# Reading a minibinder interface on a GrlR family protein

The starting design is a 72-residue minibinder that lays its first and third helices across the strands of its target, a GrlR family regulatory protein from Enterobacterales.

Target sequence: MIDGLYSVFFQSNTSGFGVGANIGSGVVTAKDNAINGGDFAFFYQGRIEGERLRLHVKQFNAQGTSVFGGLNDFFLNLVVHEQATGQYVLDGTMEGQAQLNLRVVAHKISELVA

Starting design: SIVTPEFLQLYAQLQQELVQAAKNGDLKRAEEVLAIYEEKFKQLLGYDTEESERTIKALMDGGRQFVDMVVN

This is the structural model for those sequences.
């Protein structure tokens, strides 16, 4: 993933937790394949190795819920697909629960602040 | 830097409104939001650099791809 500030939108396959509960958004930075970011209630951290990202997702705000319902500390194993320069789709599953999957749309919106 | 407090505020508003439209399954609203914010970002950033044009395109393309993912 090229270095930059990214807008991210994501959707899980989880249903039955309310209308739209499986949809979310956030912001991440990519720097030397290190991914750091978050949203209203969760932060995300990981490192891209080859085409794969192991992402730690952890709640910091109890008022939010994940796109997987009440799960609040977990790892995602994602595959990074480059669509164009600075445009990526990531697909994968929750570590330890392969039936739970997530798709992410990530677009670079700016360079990082030096 | 293109990432100013005004930019971040507008970006946060886009994100909130687009996600809400997607949660409601309201495709017409999602397309309205994209059109409204494309114009707002053009007014904020101008068209005088390649950087501002790329940023606006990335925001709109990302939002469109997200709407398509949720609807389809």
């Amino acid at each position: 993933m090229i270095d930059g500030l990214y807008s991210v939108f994501f959707q899980s396959n989880t249903s039955g937790f309310g209308v739209g509960a499986n949809i979310g958004s956030g912001v991440v930075t990519a720097k030397d394949n290190a991914i750091n970011g978050g949203d209203f209630a969760f932060f995300y951290q990981g490192r891209i190795e080859g085409e794969r990202l192991r992402l730690h997702v952890k709640q910091f705000n109890a008022q939010g819920t994940s796109v997987f319902g009440g799960l609040n500390d977990f790892f995602l194993n994602l595959v990074v697909h480059e669509q164009a320069t600075g445009q990526y789709v990531l697909d994968g599953t929750m570590e330890g629960q392969a039936q739970l999957n997530l798709r992410v749309v990530a677009h670079k919106i700016s360079e990082l602040v030096a | 830097s293109i990432v100013t407090p005004e930019f971040l505020q507008l970006y946060a508003q886009l994100q909130q409104e687009l996600v809400q439209a997607a949660k409601n399954g309201d495709l017409k609203r999602a397309e309205e939001v994209l059109a409204i914010y494309e114009e707002k970002f053009k007014q904020l950033l101008g068209y005088d650099t390649e950087e501002s044009e790329r940023t606006i395109k990335a925001l709109m393309d990302g939002g469109r791809q997200f709407v398509d993912m949720v609807v389809n």

Binder helix 1 covers target Ser7, Phe9 and Ser25, while helix 3 runs from target Ile109 past His107 and Val105 to Phe10. All structures and binding outcomes here are predicted rather than measured. Each design is made from and compared with the best so far, called the parent, and edits are always to the binder.

## 1. Aspartate 61 to threonine

Following the edit of aspartate 61 to threonine, the complex shows impaired predicted binding. Asp61, on helix 3, only grazes target Gln87 and His107. The variant cannot be placed reliably, so contacts offer no explanation, and the parent stays.

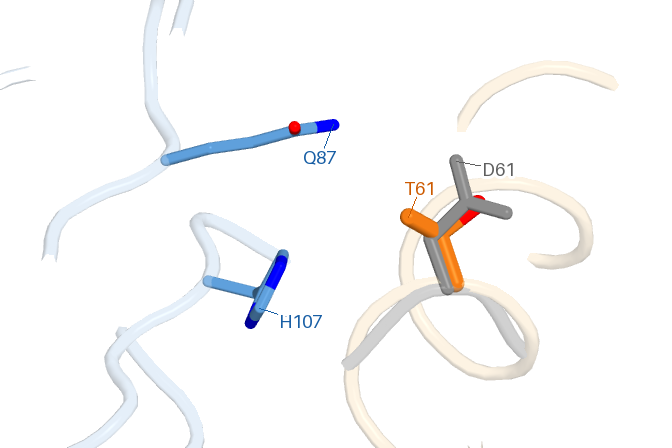
Aspartate 61 (gray) to threonine (orange), with target Gln87 and His107 in blue. In every panel, a dashed line is a polar contact in that particular model; the discussion ignores those that don't recur across predictions.

## 2. Glutamine 65 to aspartate

With glutamine 65 changed to aspartate, predicted binding rises. This helix 3 residue gives up packing against target Val105 but keeps its hydrogen bond to target His107. A short carboxylate may be a better-positioned partner for the histidine. This design becomes the parent.

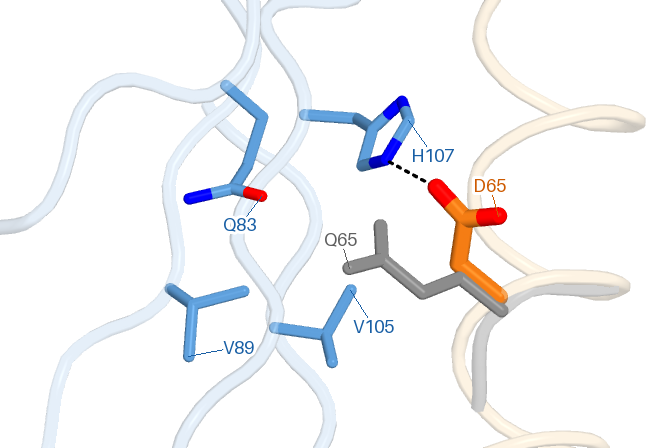
Glutamine 65 to aspartate, with target Val105 and His107.

## 3. Glycine 62 to isoleucine, phenylalanine 66 to leucine

The predicted effect of glycine 62 to isoleucine plus phenylalanine 66 to leucine is strongly detrimental. On the parent's helix 3, Gly62 skims target Phe9, Val105 and His107, and Phe66 rests on target Phe9 and Ile23. No dependable arrangement emerges for the variant. Crowding or loss of the aromatic ring could be responsible, and neither edit is kept.

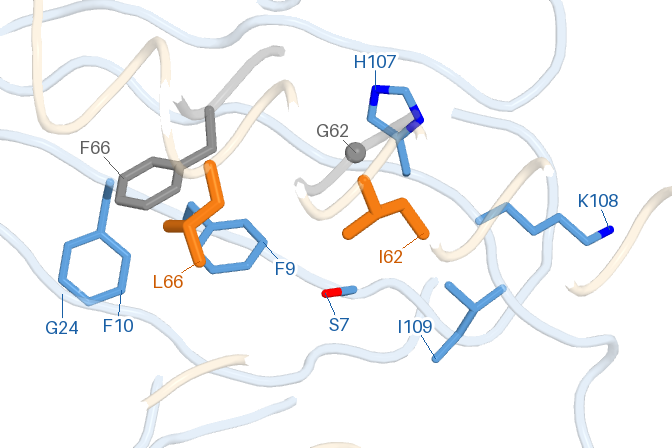
Glycine 62 to isoleucine and phenylalanine 66 to leucine, overlaid on the parent's pose, with target Phe9, Phe10 and His107.

## 4. Methionine 69 to tryptophan

Following methionine 69 to tryptophan, modelled binding is weaker. Met69, late in helix 3, lies against target Phe10, Arg103 and Val105. Tryptophan loses the Phe10 contact, perhaps because a rigid ring cannot reach where a flexible chain does. Methionine stays.

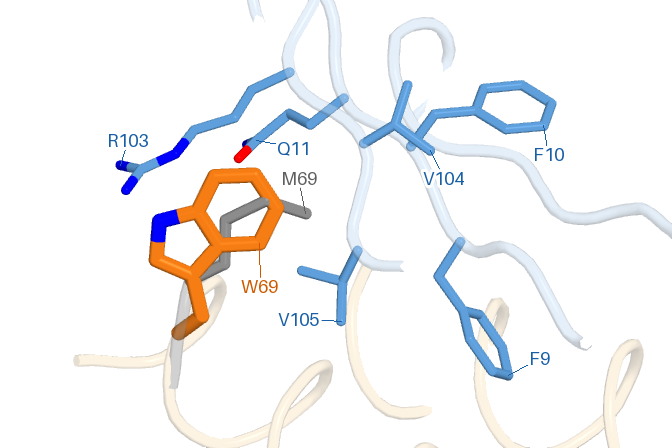
Methionine 69 to tryptophan, with target Phe10, Arg103 and Val105.

## 5. Alanine 22 to leucine, glutamate 53 to arginine

With alanine 22 to leucine and glutamate 53 to arginine in place, computed binding rises. Position 22 on helix 1 only brushes target Ile23 before and after, and position 53 on helix 3 never holds a lasting contact. Binder Val19 takes over from Val70 in touching target Ile23, and binder Asp65 gains target Val105. These shifts do not clearly explain the gain or credit either edit. Both carry forward.

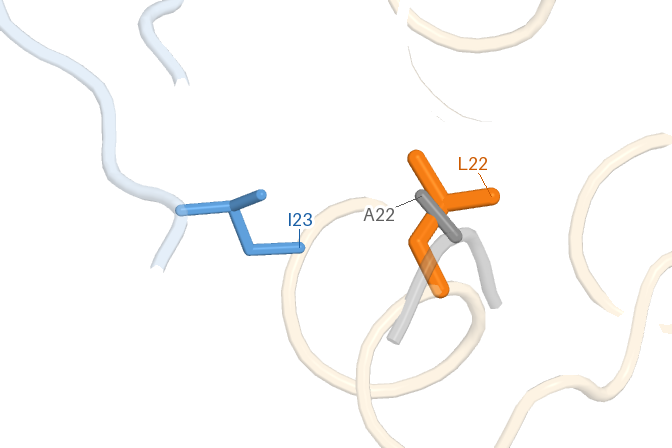
Alanine 22 to leucine, with target Ile23.

## 6. Threonine 55 to tryptophan

The effect of threonine 55 to tryptophan on predicted binding is severely detrimental. Thr55, on helix 3, hydrogen-bonds to the backbone of target Ile109. The variant has no trustworthy placement, suggesting that an indole is too large here. The parent stands.

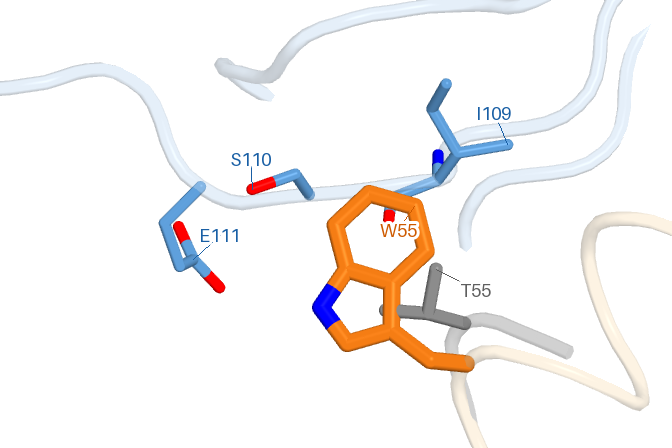
Threonine 55 to tryptophan, overlaid on the parent's pose, with target Ile109, Ser110 and Glu111.

## 7. Isoleucine 2 to leucine, methionine 69 to leucine

Following isoleucine 2 to leucine and methionine 69 to leucine, the complex shows poorer predicted binding. Position 2, in the binder's opening loop, loses its faint contact with target Ile109 and Ser110. Leu69 misses target Phe10, as tryptophan does, though the two edits' effects cannot be separated. Both are dropped.

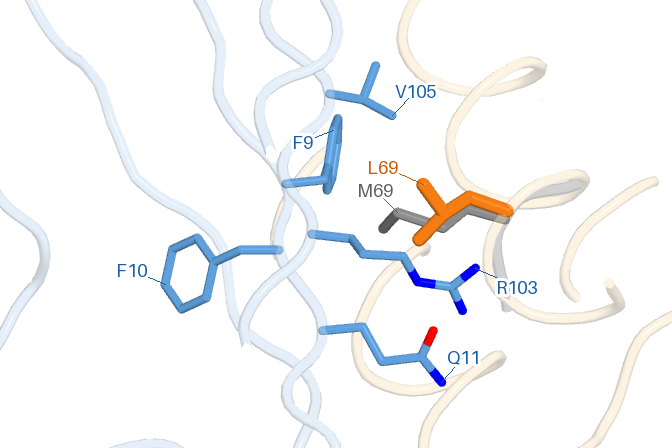
Methionine 69 to leucine, with target Phe10, Arg103 and Val105.

## 8. Methionine 69 to glutamine

With methionine 69 changed to glutamine, modelled binding falls sharply. Gln69 hydrogen-bonds to target Arg103 but leaves target Phe10 and Val105. The polar bond apparently cannot repay the lost nonpolar packing, and Met69 remains.

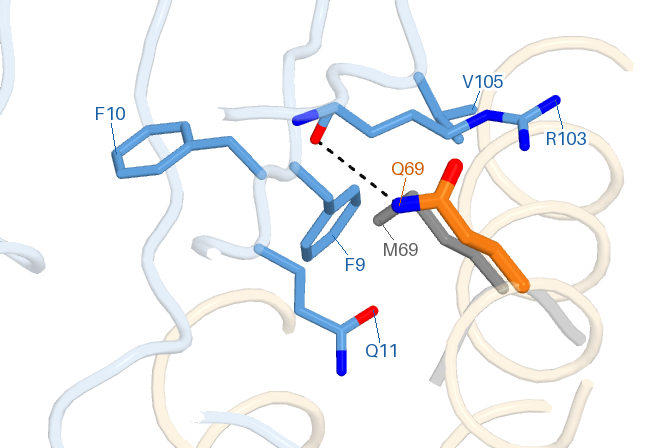
Methionine 69 to glutamine, with target Phe10, Arg103 and Val105.

## 9. Aspartate 65 to glutamate

The computed effect of aspartate 65 to glutamate is strongly unfavorable. Both residues touch target Val105 and hydrogen-bond to target His107, so local contacts do not explain it. Binder Tyr11 loses its bond to the backbone of target Gly26, hinting that the extra length disturbs how the binder sits. Aspartate is retained.

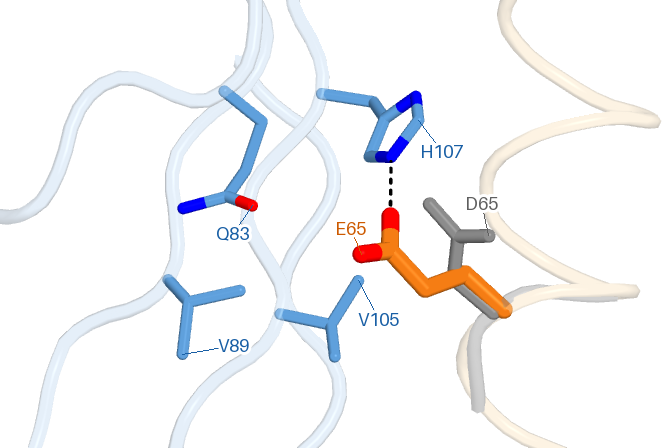
Aspartate 65 to glutamate, with target Val105 and His107.

## 10. Tyrosine 11 to leucine

Following tyrosine 11 to leucine, the complex shows greatly improved predicted binding. Tyr11, on helix 1, hydrogen-bonds to target Ser7 and the Gly26 backbone, whereas leucine only grazes target Ser7, Val27 and Ile109. Binder Gln15 now bonds to target Ser7, and binder Ile2 settles against target Ser110. The smaller side chain may let its neighbors fit better. This is the new parent.

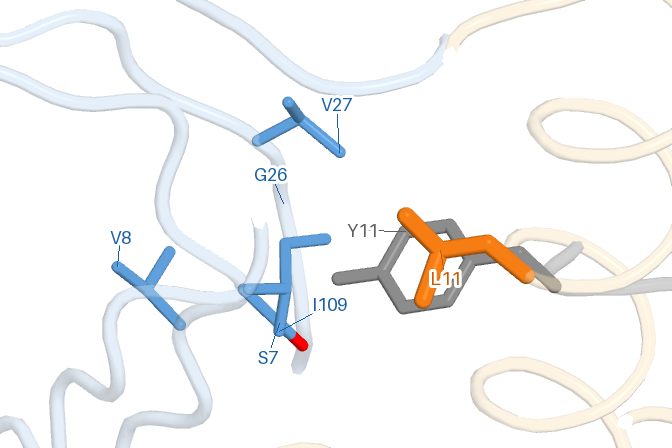
Tyrosine 11 to leucine, with target Ser7, Gly26, Val27 and Ile109.

## 11. Threonine 55 to alanine

With threonine 55 changed to alanine, predicted binding stays about level. Alanine remains near target Ile109 but has no hydroxyl to bond to its backbone, so that bond seems dispensable. The parent keeps threonine.

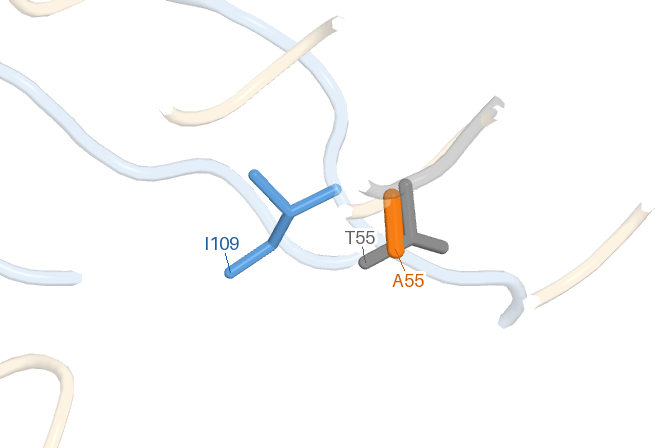
Threonine 55 to alanine, with target Ile109.

## 12. Leucine 59 to valine

The effect of leucine 59 to valine on modelled binding is detrimental. Either residue meets target Ile109 from helix 3, but binder Ile2 and Met69 lose target Ser110 and Gln11, respectively. Valine is shorter and less suited to helices, which may loosen the fit. Leucine stays.

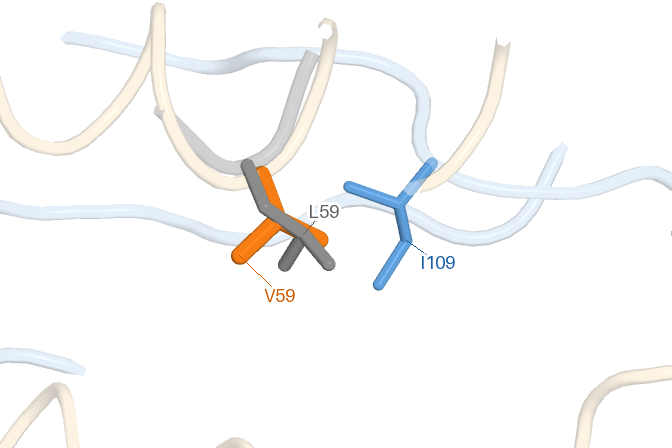
Leucine 59 to valine, with target Ile109.

## 13. Threonine 55 to phenylalanine

Following threonine 55 to phenylalanine, predicted binding is much weaker. Threonine bonds to the backbone of target Ile109, while the variant's placement is uncertain. With alanine tolerated and both aromatics disfavored, size is the likely constraint. The edit is discarded.

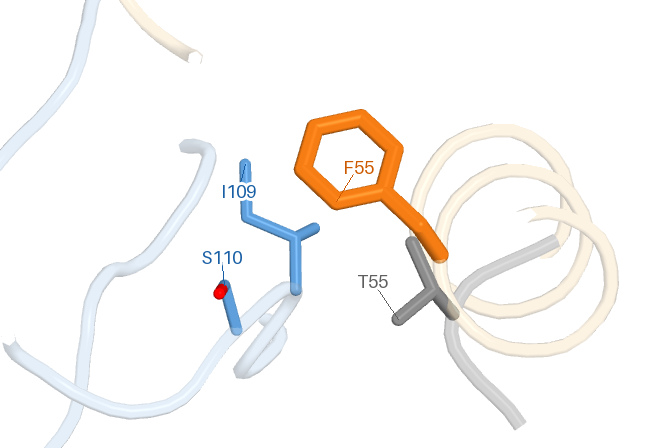
Threonine 55 to phenylalanine, with target Ile109 and Ser110.

## 14. Glycine 63 to lysine

With glycine 63 changed to lysine, computed binding falls steeply. Gly63, on helix 3, lies just within reach of target Phe9, and the variant finds no reliable position on the target. A long, charged chain probably fits poorly beside that ring. The parent is unchanged.

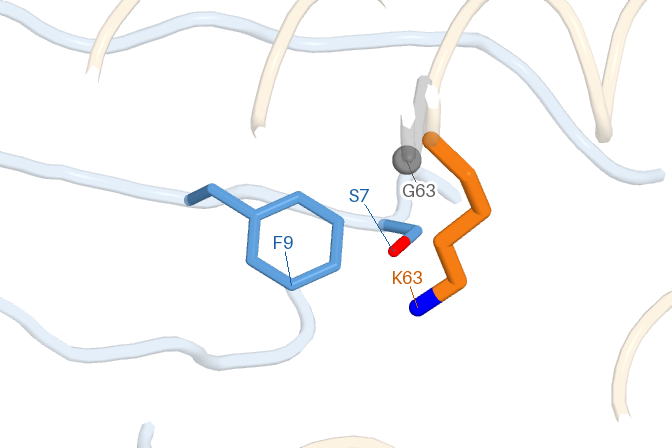
Glycine 63 to lysine, overlaid on the parent's pose, with target Ser7 and Phe9.

## 15. Leucine 59 to phenylalanine

The predicted effect of leucine 59 to phenylalanine is strongly detrimental. The ring keeps target Ile109 and adds target Ser7, but binder Ala58 and Met69 lose target Ile109 and Phe10, respectively. Extra bulk may lever helix 3 out of its preferred fit. Leu59 remains.

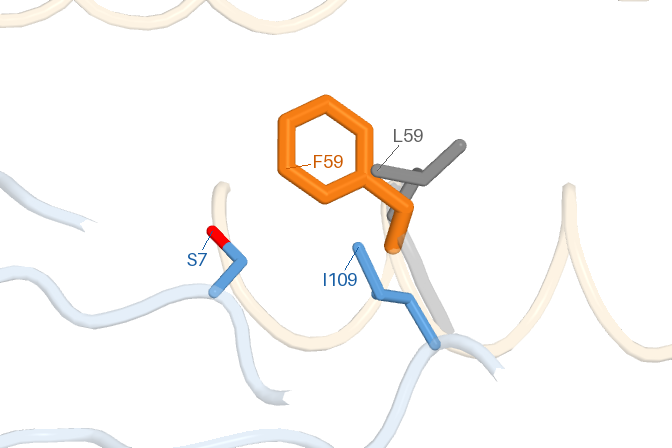
Leucine 59 to phenylalanine, with target Ser7 and Ile109.

## 16. Glycine 63 to leucine

Following glycine 63 to leucine, the complex shows impaired modelled binding. Leucine turns a marginal contact with target Phe9 into real packing, but the binder shifts: its Phe7 leaves target Ile109, and its Gln15 loses the bond to target Ser7. Space seems limited even for a nonpolar chain, and glycine stays.

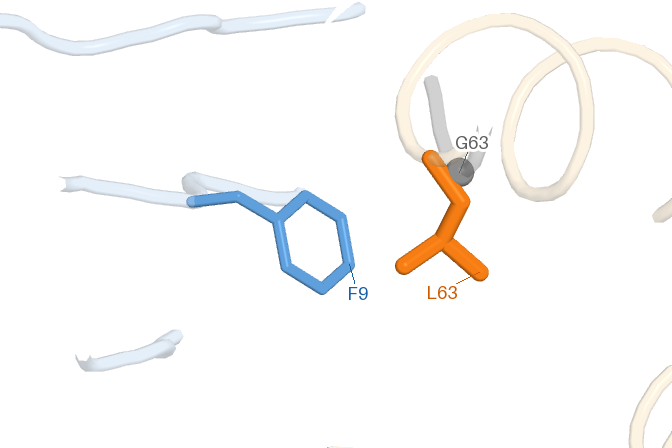
Glycine 63 to leucine, with target Phe9.

## 17. Leucine 18 to phenylalanine, leucine 59 to phenylalanine

With leucines 18 and 59 both changed to phenylalanine, predicted binding drops sharply. Position 18 on helix 1 still meets target Phe9, and position 59 target Ile109, but binder Met69 loses target Phe10 and Gln11. Phe59 is already very costly alone, so the part played by Phe18 is unclear. Neither is kept.

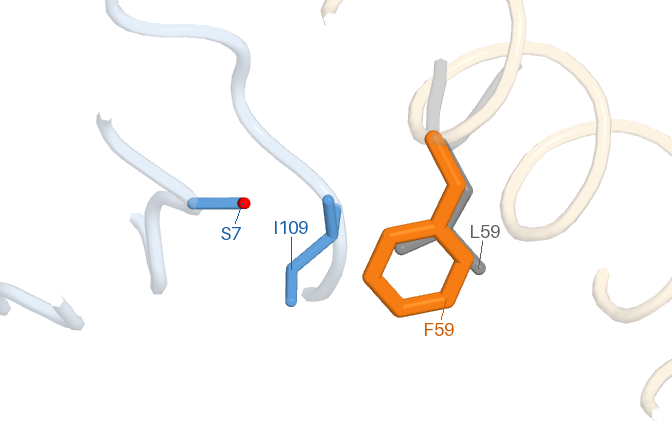
Leucine 59 to phenylalanine, with target Ser7 and Ile109.

## 18. Leucine 11 to lysine, aspartate 65 to methionine

The effect of leucine 11 to lysine plus aspartate 65 to methionine on computed binding is strongly unfavorable. Where leucine makes only light contact, Lys11 hydrogen-bonds to target Ser7, Ser25 and the backbones of Val8 and Gly26. Met65 touches target Val105 and His107 without aspartate's hydrogen bond, and the binder moves. Burying a charge or losing that bond could be the cause. The parent stands.

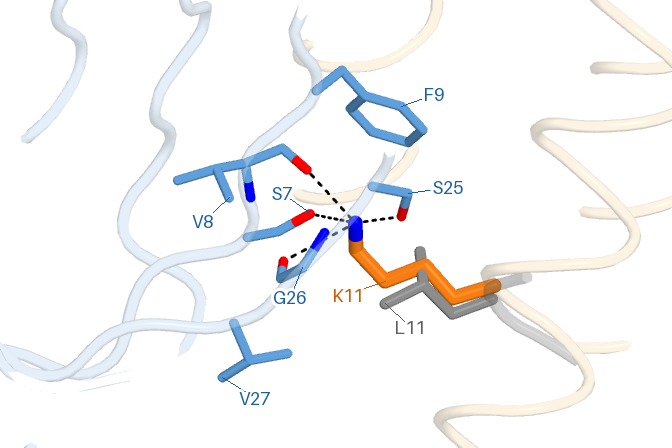
Leucine 11 to lysine, with the parent overlaid on the new pose, beside target Ser7, Val8, Ser25 and Gly26.

## What the predictions favor

The best overall is design 10, which combines Leu11, Leu22, Arg53 and Asp65. It is predicted to bind far better than the start, with a confidently modelled interface.

Final sequence: SIVTPEFLQLLAQLQQELVQALKNGDLKRAEEVLAIYEEKFKQLLGYDTEESRRTIKALMDGGRDFVDMVVN

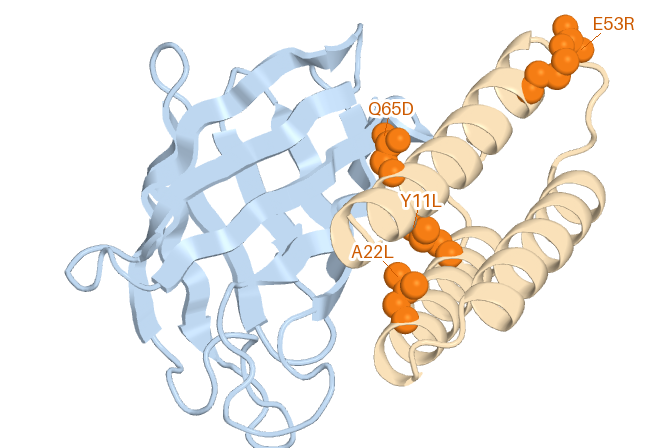
The final complex, with the target pale blue, the binder pale orange and side chains that differ from the start as orange spheres.

The modelled interface is largely nonpolar. Binder Leu18, Val19 and Phe66 gather around target Phe9, while binder Phe7, Ala58 and Leu59 cover target Ile109. Binder Gln15 adds hydrogen bonds to target Ser7 and the Gly26 backbone.

On the binder, the predictions favor leucine over tyrosine at 11, a short aspartate at 65 facing target His107, and a flexible, nonpolar methionine at 69 reaching target Phe10. They also favor medium-sized leucine at 59, a small residue at 55 and glycine at 63. Leu22 and Arg53 are supported only as a pair, as is keeping Gly62 and Phe66.

They disfavor threonine at 61, aromatic rings at 55, 59 or 69, long side chains at 63 or 65, and polar glutamine at 69. On this target, preserving the fit of both helices appears to matter more than adding a local contact or hydrogen bond.